A phenylalanine on a loop near the C-terminal end of the target, the protein archease from Methanocella, lay among several side chains of the starting binder, a nanobody of 112 residues. Every structure and effect reported here came from computational prediction, and none was measured.

Target sequence, possibly a single domain of the protein: MDMKRFEYLEHTADAEFIAYGRTVDEAFENSALAMASLMVDPATVSASVEKDVELTGDALDMLLYDWLSELLYIFEVDRLVFGRFGVHVTEGGEYSLKAKVWGESIEKHPDVFLHIKAVTFHGLRFEKRNNIYEAQVVLDI

Starting nanobody: EVQLVESGGGLVQAGGSLRLSCVASGINSSLIHGAWYRQPPGNERDWVATIFFRFTRYADSVKGRFTVSRDNAKNTLYLQMNSLEPEDTATYYCWDIENMIWGQGTLVTVSS

Computed backbone of the complex, before any changes:
Amino acid sequence: MDMKRFEYLEHTADAEFIAYGRTVDEAFENSALAMASLMVDPATVSASVEKDVELTGDALDMLLYDWLSELLYIFEVDRLVFGRFGVHVTEGGEYSLKAKVWGESIEKHPDVFLHIKAVTFHGLRFEKRNNIYEAQVVLDI
Amino acid sequence: EVQLVESGGGLVQAGGSLRLSCVASGINSSLIHGAWYRQPPGNERDWVATIFFRFTRYADSVKGRFTVSRDNAKNTLYLQMNSLEPEDTATYYCWDIENMIWGQGTLVTVSS
Repeated sequence: MDMKRFEYLEHTADAEFIAYGRTVDEAFENSALAMASLMVDPATVSASVEKDVELTGDALDMLLYDWLSELLYIFEVDRLVFGRFGVHVTEGGEYSLKAKVWGESIEKHPDVFLHIKAVTFHGLRFEKRNNIYEAQVVLDI
Repeated sequence: EVQLVESGGGLVQAGGSLRLSCVASGINSSLIHGAWYRQPPGNERDWVATIFFRFTRYADSVKGRFTVSRDNAKNTLYLQMNSLEPEDTATYYCWDIENMIWGQGTLVTVSS
């Protein structure tokens, strides 16, 4: 039985999801996929543009916040949408995230759906439950 | 396993209407974030409409004629198609964005 990558939760004003992973890397990748899926259909996004992301942080929930916020920044500033993500998180004195993201110009996507204003701290959670990592995020739309 | 089954396609005269249904079944199925695509004969699959809870968006070619909706209690996504034109002839596919799966499709043929 394949593990569910993410699910959306009903929210009165915003968008909320829980993303899952057997590893921290996978949960971060699936969080990005959940967020990107609100803006475009990832299946239609080519991998013609690659971006690198490097971040550090003291806690995984804050690193998750920074990860998604950086992706949103790239979407807004560079006018790129992404459909594929490769994340590697390592733990030393602090957490280190190195990622590659693949996508293309937003202008090739007439199916662009929701505008995401910000990643929020509201209900932000990253933890391991029953040997599965859970990333719960509320996005301001 | 999540499965999607479309229905409601058929032959209709130009100017007519059809309502397509897509029923989701299986564990973790809901179509809360879903889409309709269509593939005209001999052509690529084109986006038609997307829904996420109360939010909807439409391709320009169908705006004002087609309405996407969802019935939470039945895990069913609908596409109401009005003022059909021969150019709307295509196989219509339901897409579950959350589970990233396609239905098998339902054929709509609009005759002049």

Residues were numbered sequentially along each chain, without an antibody numbering scheme. The loop phenylalanine was target Phe113, and in the starting model it was contacted by binder His33 in CDR1 and by Thr50, Phe52, Phe55 and Arg57 in CDR2. CDR3 lay along the target's N-terminal segment and also reached target Asp41, which was hydrogen bonded to binder Trp95 and framework Tyr37. Each variant was made from the running best and compared with it.

For phenylalanine 52 to tyrosine together with arginine 57 to isoleucine, both in CDR2, predicted binding was far lower. Binder Phe52 had rested against a largely nonpolar patch of target Tyr8, Ala15, Leu38, Phe113 and Leu114. Binder Arg57 had lain against Phe113 and hydrogen bonded to the backbone of target Val112 and Phe113. The variant could not be placed reliably on the target, so there were no new contacts to read. Tyrosine may have pushed a hydroxyl into greasy surroundings, and an isoleucine side chain cannot donate hydrogen bonds, but the two effects could not be separated. Neither substitution was kept.

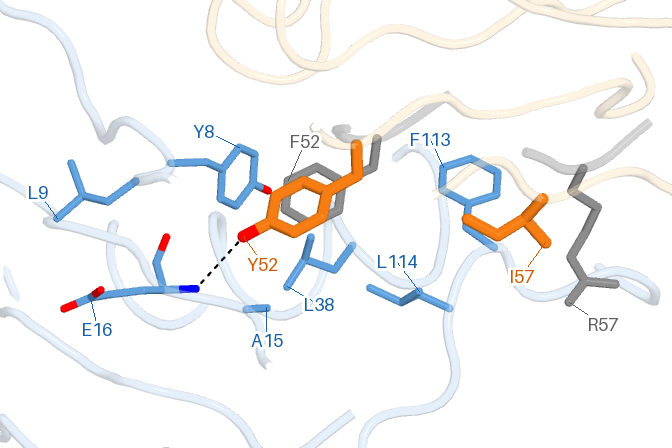
Phenylalanine 52 to tyrosine and arginine 57 to isoleucine, with old side chains in gray, new ones in orange and target residues, including Tyr8, Leu38 and Phe113, in blue. Only one of the repeated predictions is pictured each time, with dashes for its possible hydrogen bonds; a bond that most other predictions lack is treated as absent in the text.

Phenylalanine 53 to methionine, in CDR2, made predicted binding weaker. The ring of binder Phe53 had leaned on target Leu9 and Glu10, where a strand runs into a loop. With methionine, the model gave no dependable arrangement of the complex. A flexible nonpolar chain may have given up the ring's packing without offering anything in return. The starting design remained the running best.

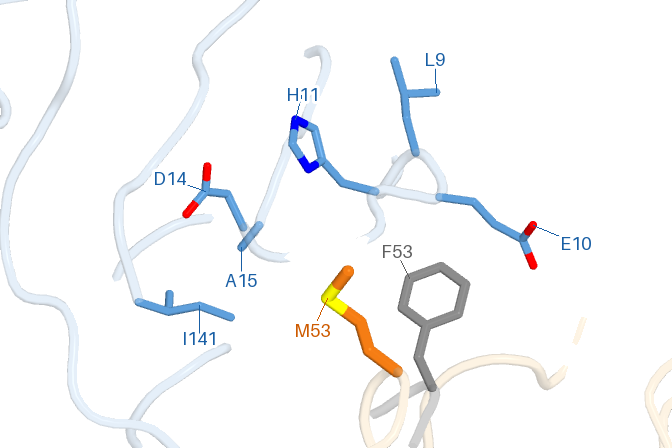
Phenylalanine 53 to methionine, shown with target Leu9, Glu10 and Asp14.

The next entry was histidine 33 to leucine, in CDR1; relative to the running best, predicted binding improved. Binder His33 had touched target Tyr8, Leu38 and Phe113. Leucine stayed against both aromatic rings and met Ser37 in place of Leu38 on the target helix. A nonpolar side chain probably suited this spot better than an imidazole, whose nitrogens are costly to bury without partners.

Contacts also shifted elsewhere. Binder Phe53 reached target Tyr8, and binder Ile97 reached target Asp41. Binder Glu98 exchanged its hydrogen bond to the backbone of target Tyr8 for a backbone hydrogen bond with target Arg5, while binder Arg54 lost its bond to the backbone of target Thr12. Leu33 was carried forward.

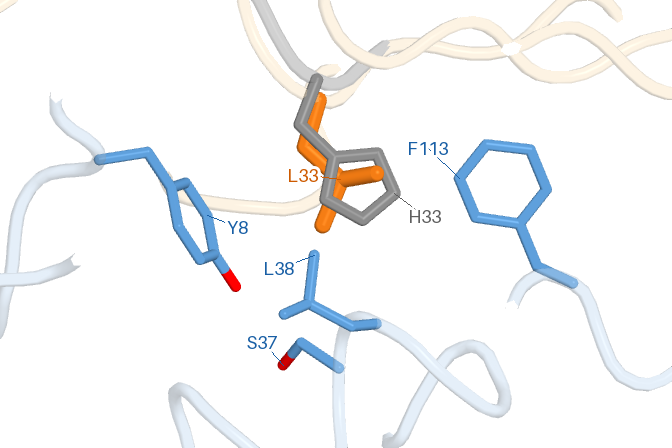
Histidine 33 to leucine, shown with target Tyr8, Ser37, Leu38 and Phe113.

Given isoleucine 32 to valine in CDR1 and isoleucine 51 to leucine in CDR2, the binder was expected to bind much worse. Binder Ile32 had only grazed target Tyr8, and Ile51 had only grazed target Phe113. No trustworthy model of the complex emerged. Such slight contacts did not explain so large a loss. One of these residues may have supported the binder's own loops, though the pair could not show which. Both substitutions were dropped.

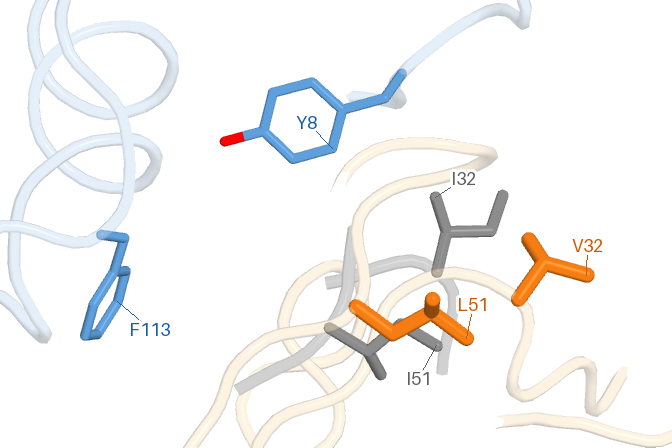
Isoleucine 32 to valine and isoleucine 51 to leucine, shown with target Tyr8 and Phe113.

Changing asparagine 28 to aspartate, in CDR1, left predicted affinity about the same. Binder Asn28 had rested on target Lys4. Aspartate offered a complementary charge, yet it merely brushed the lysine and formed no salt bridge. The bond from binder Arg54 to the Thr12 backbone reappeared. Water competes well for exposed charges, which may be why this one brought no benefit. Asn28 was retained.

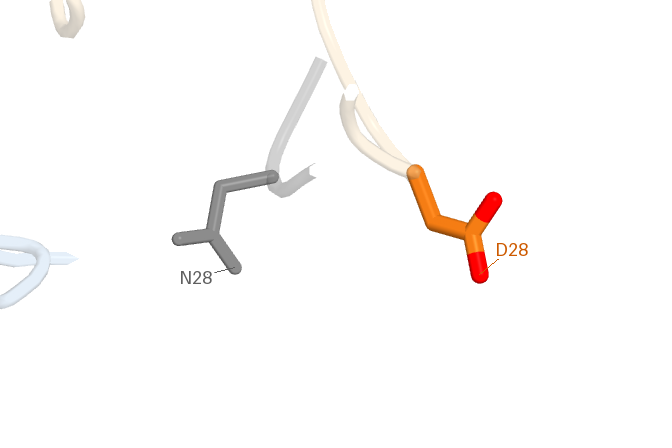
Asparagine 28 to aspartate, with the old binder laid onto the new pose and no target residue near enough to be drawn.

In predicted binding, the phenylalanine 52 to methionine variant was severely impaired. This time the CDR2 ring was replaced on its own, and its fit against target Tyr8, Ala15, Leu38, Phe113 and Leu114 gave way to a complex too uncertain to interpret. Methionine is also hydrophobic, so the result suggested that this patch needed the flat, rigid shape of the ring as well as a nonpolar surface. Phe52 stayed.

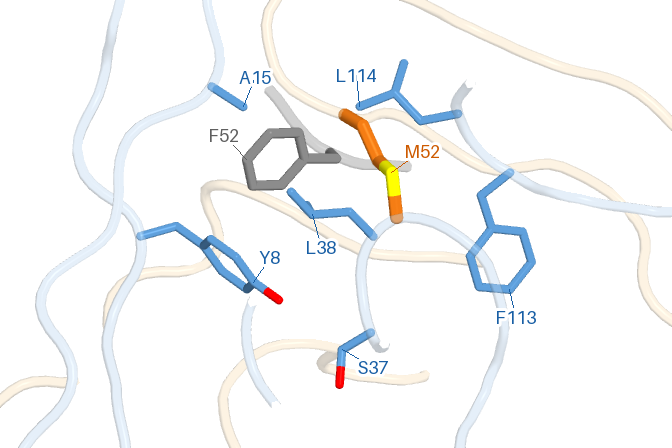
Phenylalanine 52 to methionine, shown with target Tyr8, Ala15, Leu38, Phe113 and Leu114.

For isoleucine 51 to asparagine, in CDR2, computed binding was much lower. Isoleucine had made only a glancing contact with target Phe113, and asparagine made no consistent contact at all. Binder Asn28 came away from target Lys4, Leu33 from Ser37, and Phe55 from Leu114. In exchange, binder Arg54 regained its bond to Thr12, while binder Glu98 touched target Glu7 and bonded again to the Tyr8 backbone.

These scattered changes suggested that Ile51 worked indirectly, perhaps by anchoring CDR2 in the nanobody's core. That would also fit the earlier loss with the pair containing Leu51. The substitution was discarded.

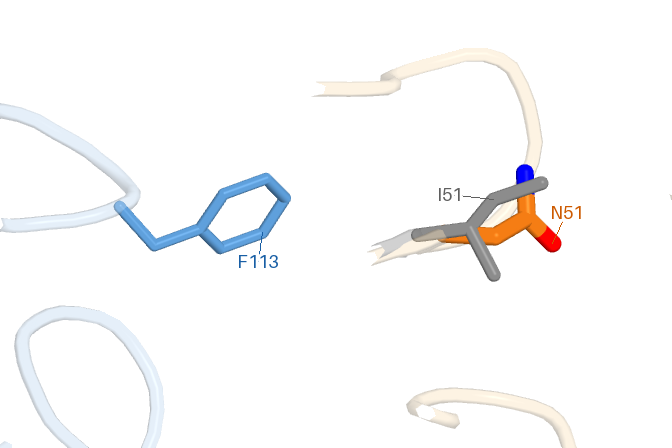
Isoleucine 51 to asparagine, shown with target Phe113.

Threonine 50 to glutamate, in CDR2, made modelled binding far weaker. Binder Thr50 had sat against target Phe113, and with glutamate the prediction settled on no convincing placement. A longer, charged side chain probably crowded the ring and paid heavily for shedding water beside it. Thr50 was retained.

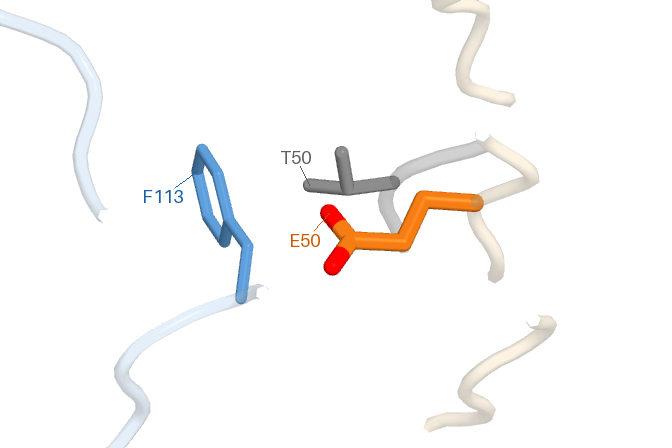
Threonine 50 to glutamate, shown with target Phe113.

The next entry was arginine 57 to lysine, in CDR2; against the running best, predicted binding improved. In that design, binder Arg57 lay against target Asp111 and Phe113 and hydrogen bonded to the Val112 backbone. Lysine bonded to the backbone of both Pro110 and Val112 and packed against Val112 and Phe113. Its compact amino group seemed to fit the loop's carbonyl oxygens better than the broad guanidinium had.

The bond from binder Arg54 to Thr12 also returned, but it had done so in a neutral variant and a poor one, so it was an unlikely explanation by itself. Lys57 joined Leu33 in the running best.

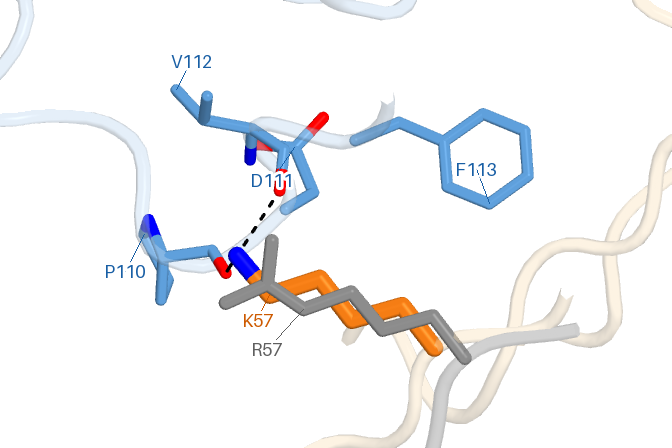
Arginine 57 to lysine, shown with target Pro110, Asp111, Val112 and Phe113.

Given glutamate 98 to glutamine, in CDR3, the binder was expected to bind about as well as before. Binder Glu98 had made a backbone hydrogen bond with target Arg5 and rested on Phe6 and Tyr8. Glutamine kept the Phe6 contact and bonded to that residue's backbone instead. One set of contacts apparently stood in for the other, and the negative charge looked dispensable. Glu98 stayed in place.

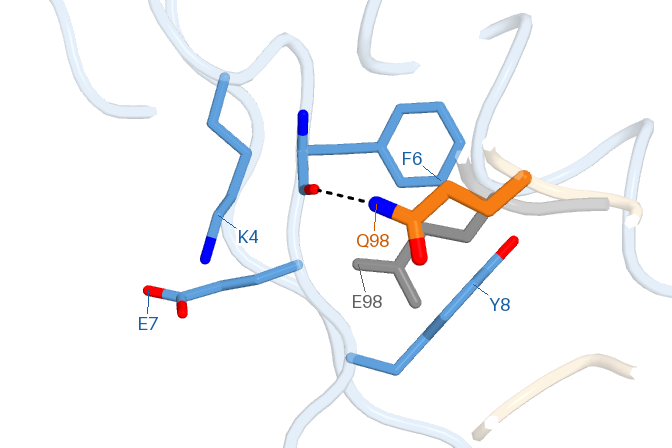
Glutamate 98 to glutamine, shown with target Lys4, Phe6, Glu7 and Tyr8.

Changing asparagine 28 to glycine, in CDR1, kept predicted affinity essentially unchanged. Removing the side chain ended the steady contact with target Lys4. Together with the aspartate variant, this implied that the contact contributed little. Glycine was not adopted.

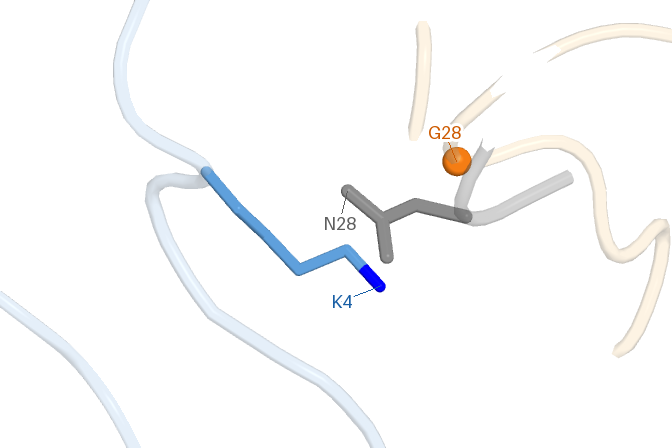
Asparagine 28 to glycine, shown with target Lys4.

In predicted binding, the arginine 54 to lysine variant was about level with the running best. Binder Arg54, in CDR2, had hydrogen bonded to the backbone of target Thr12, whereas lysine found no lasting partner. A bond that had come and gone between variants was probably peripheral and easily replaced by water. Arg54 was retained.

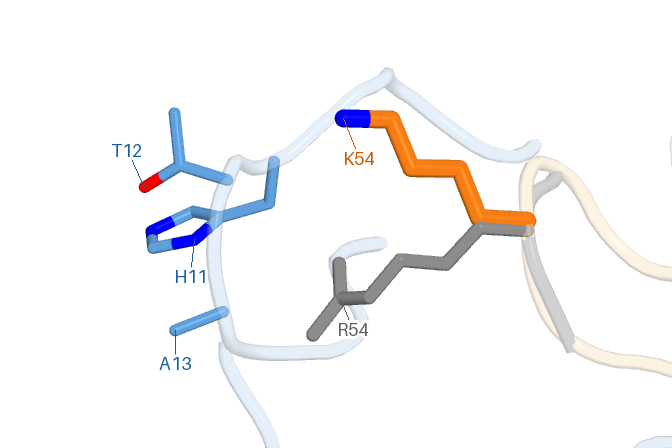
Arginine 54 to lysine, shown with target His11, Thr12 and Ala13.

For phenylalanine 52 to tryptophan, in CDR2, predicted binding was far lower. The substitution preserved an aromatic side chain at the patch formed by target Tyr8, Ala15, Leu38, Phe113 and Leu114, yet the binder could no longer be positioned with confidence. The indole was probably too large. With the methionine result, and less directly the pair containing tyrosine, this pointed to a space closely matched to phenylalanine, which was kept.

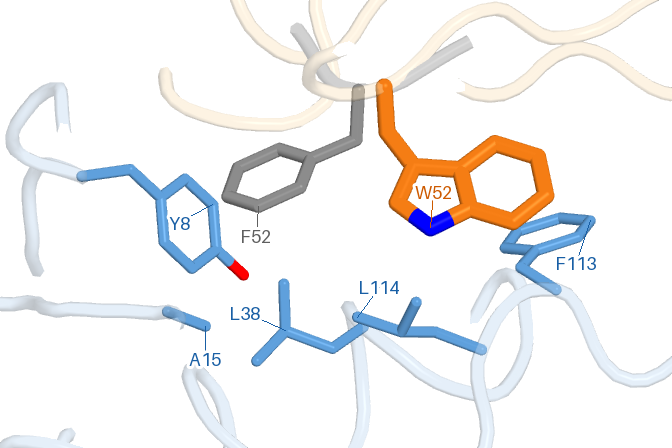
Phenylalanine 52 to tryptophan, shown with target Tyr8, Ala15, Leu38, Phe113 and Leu114.

Isoleucine 32 to alanine in CDR1, combined with phenylalanine 53 to glutamine in CDR2, made predicted binding stronger. Binder Ala32 settled against target Tyr8, which isoleucine had only skimmed. Binder Gln53 gave up the ring's contacts with target Leu9 and Glu10 and hydrogen bonded to the backbone of target Asp14. Elsewhere, binder Trp95 lost contact with target Ala43.

The smaller residue may have let CDR1 approach more closely, and glutamine offered a polar group that methionine had lacked at this position. Neither substitution was tested alone, so the gain belonged to the pair. Both were carried forward.

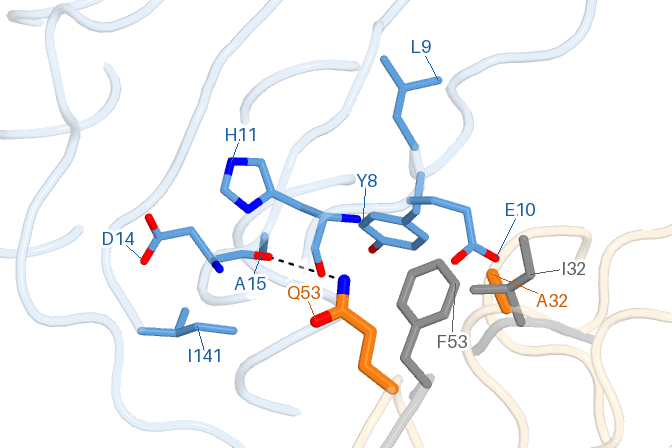
Isoleucine 32 to alanine and phenylalanine 53 to glutamine, shown with target Tyr8, Leu9, Glu10 and Asp14.

The next entry was asparagine 99 to aspartate, in CDR3; relative to the running best, predicted binding hardly moved. Both side chains made only marginal contact with target Lys4. As at binder position 28, an acid near this lysine did not engage it closely, and the substitution was not kept.

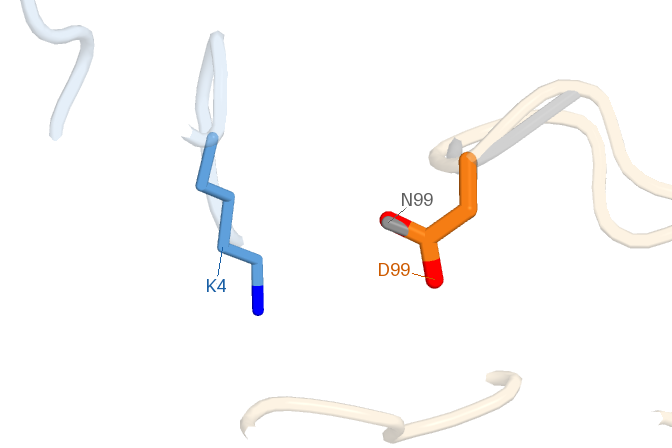
Asparagine 99 to aspartate, shown with target Lys4.

The best design overall carried Ala32, Leu33, Gln53 and Lys57. It was predicted to bind far better than the starting nanobody, and its interface was modelled with confidence. In that model, binder Leu33 touched target Leu38 as well as Tyr8, Ser37 and Phe113, and binder Glu98 formed a salt bridge with target Lys4.

Final nanobody: EVQLVESGGGLVQAGGSLRLSCVASGINSSLALGAWYRQPPGNERDWVATIFQRFTKYADSVKGRFTVSRDNAKNTLYLQMNSLEPEDTATYYCWDIENMIWGQGTLVTVSS

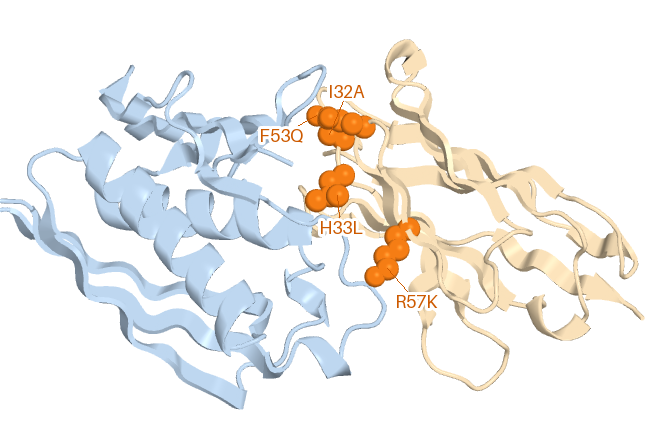
The whole final complex, with the target in pale blue, the binder in pale orange and the side chains that differ from the start as orange spheres.

Taken together, the predictions favored a binder that closely fitted the nonpolar surface around target Tyr8, Leu38, Phe113 and Leu114. That meant phenylalanine at binder position 52, an aliphatic leucine at 33, a small uncharged threonine at 50, and isoleucine at 51 as a likely internal support. Around this core they favored hydrogen bonds to the target backbone, from Lys57 to Pro110 and Val112, and from Gln53, paired with a small Ala32, to Asp14. Binder Phe55 against target Phe113, Leu114 and Ile141, Trp47 against Pro110 and Asp111, and Tyr37 and Trp95 at Asp41 persisted in the final model but were never varied.

Binder positions 28, 54, 98 and 99 tolerated the substitutions tried, and adding acids near target Lys4 brought no predicted gain. The changes the predictions argued against were a larger or more flexible side chain at 52, glutamate at 50, a polar residue at 51 and methionine at 53.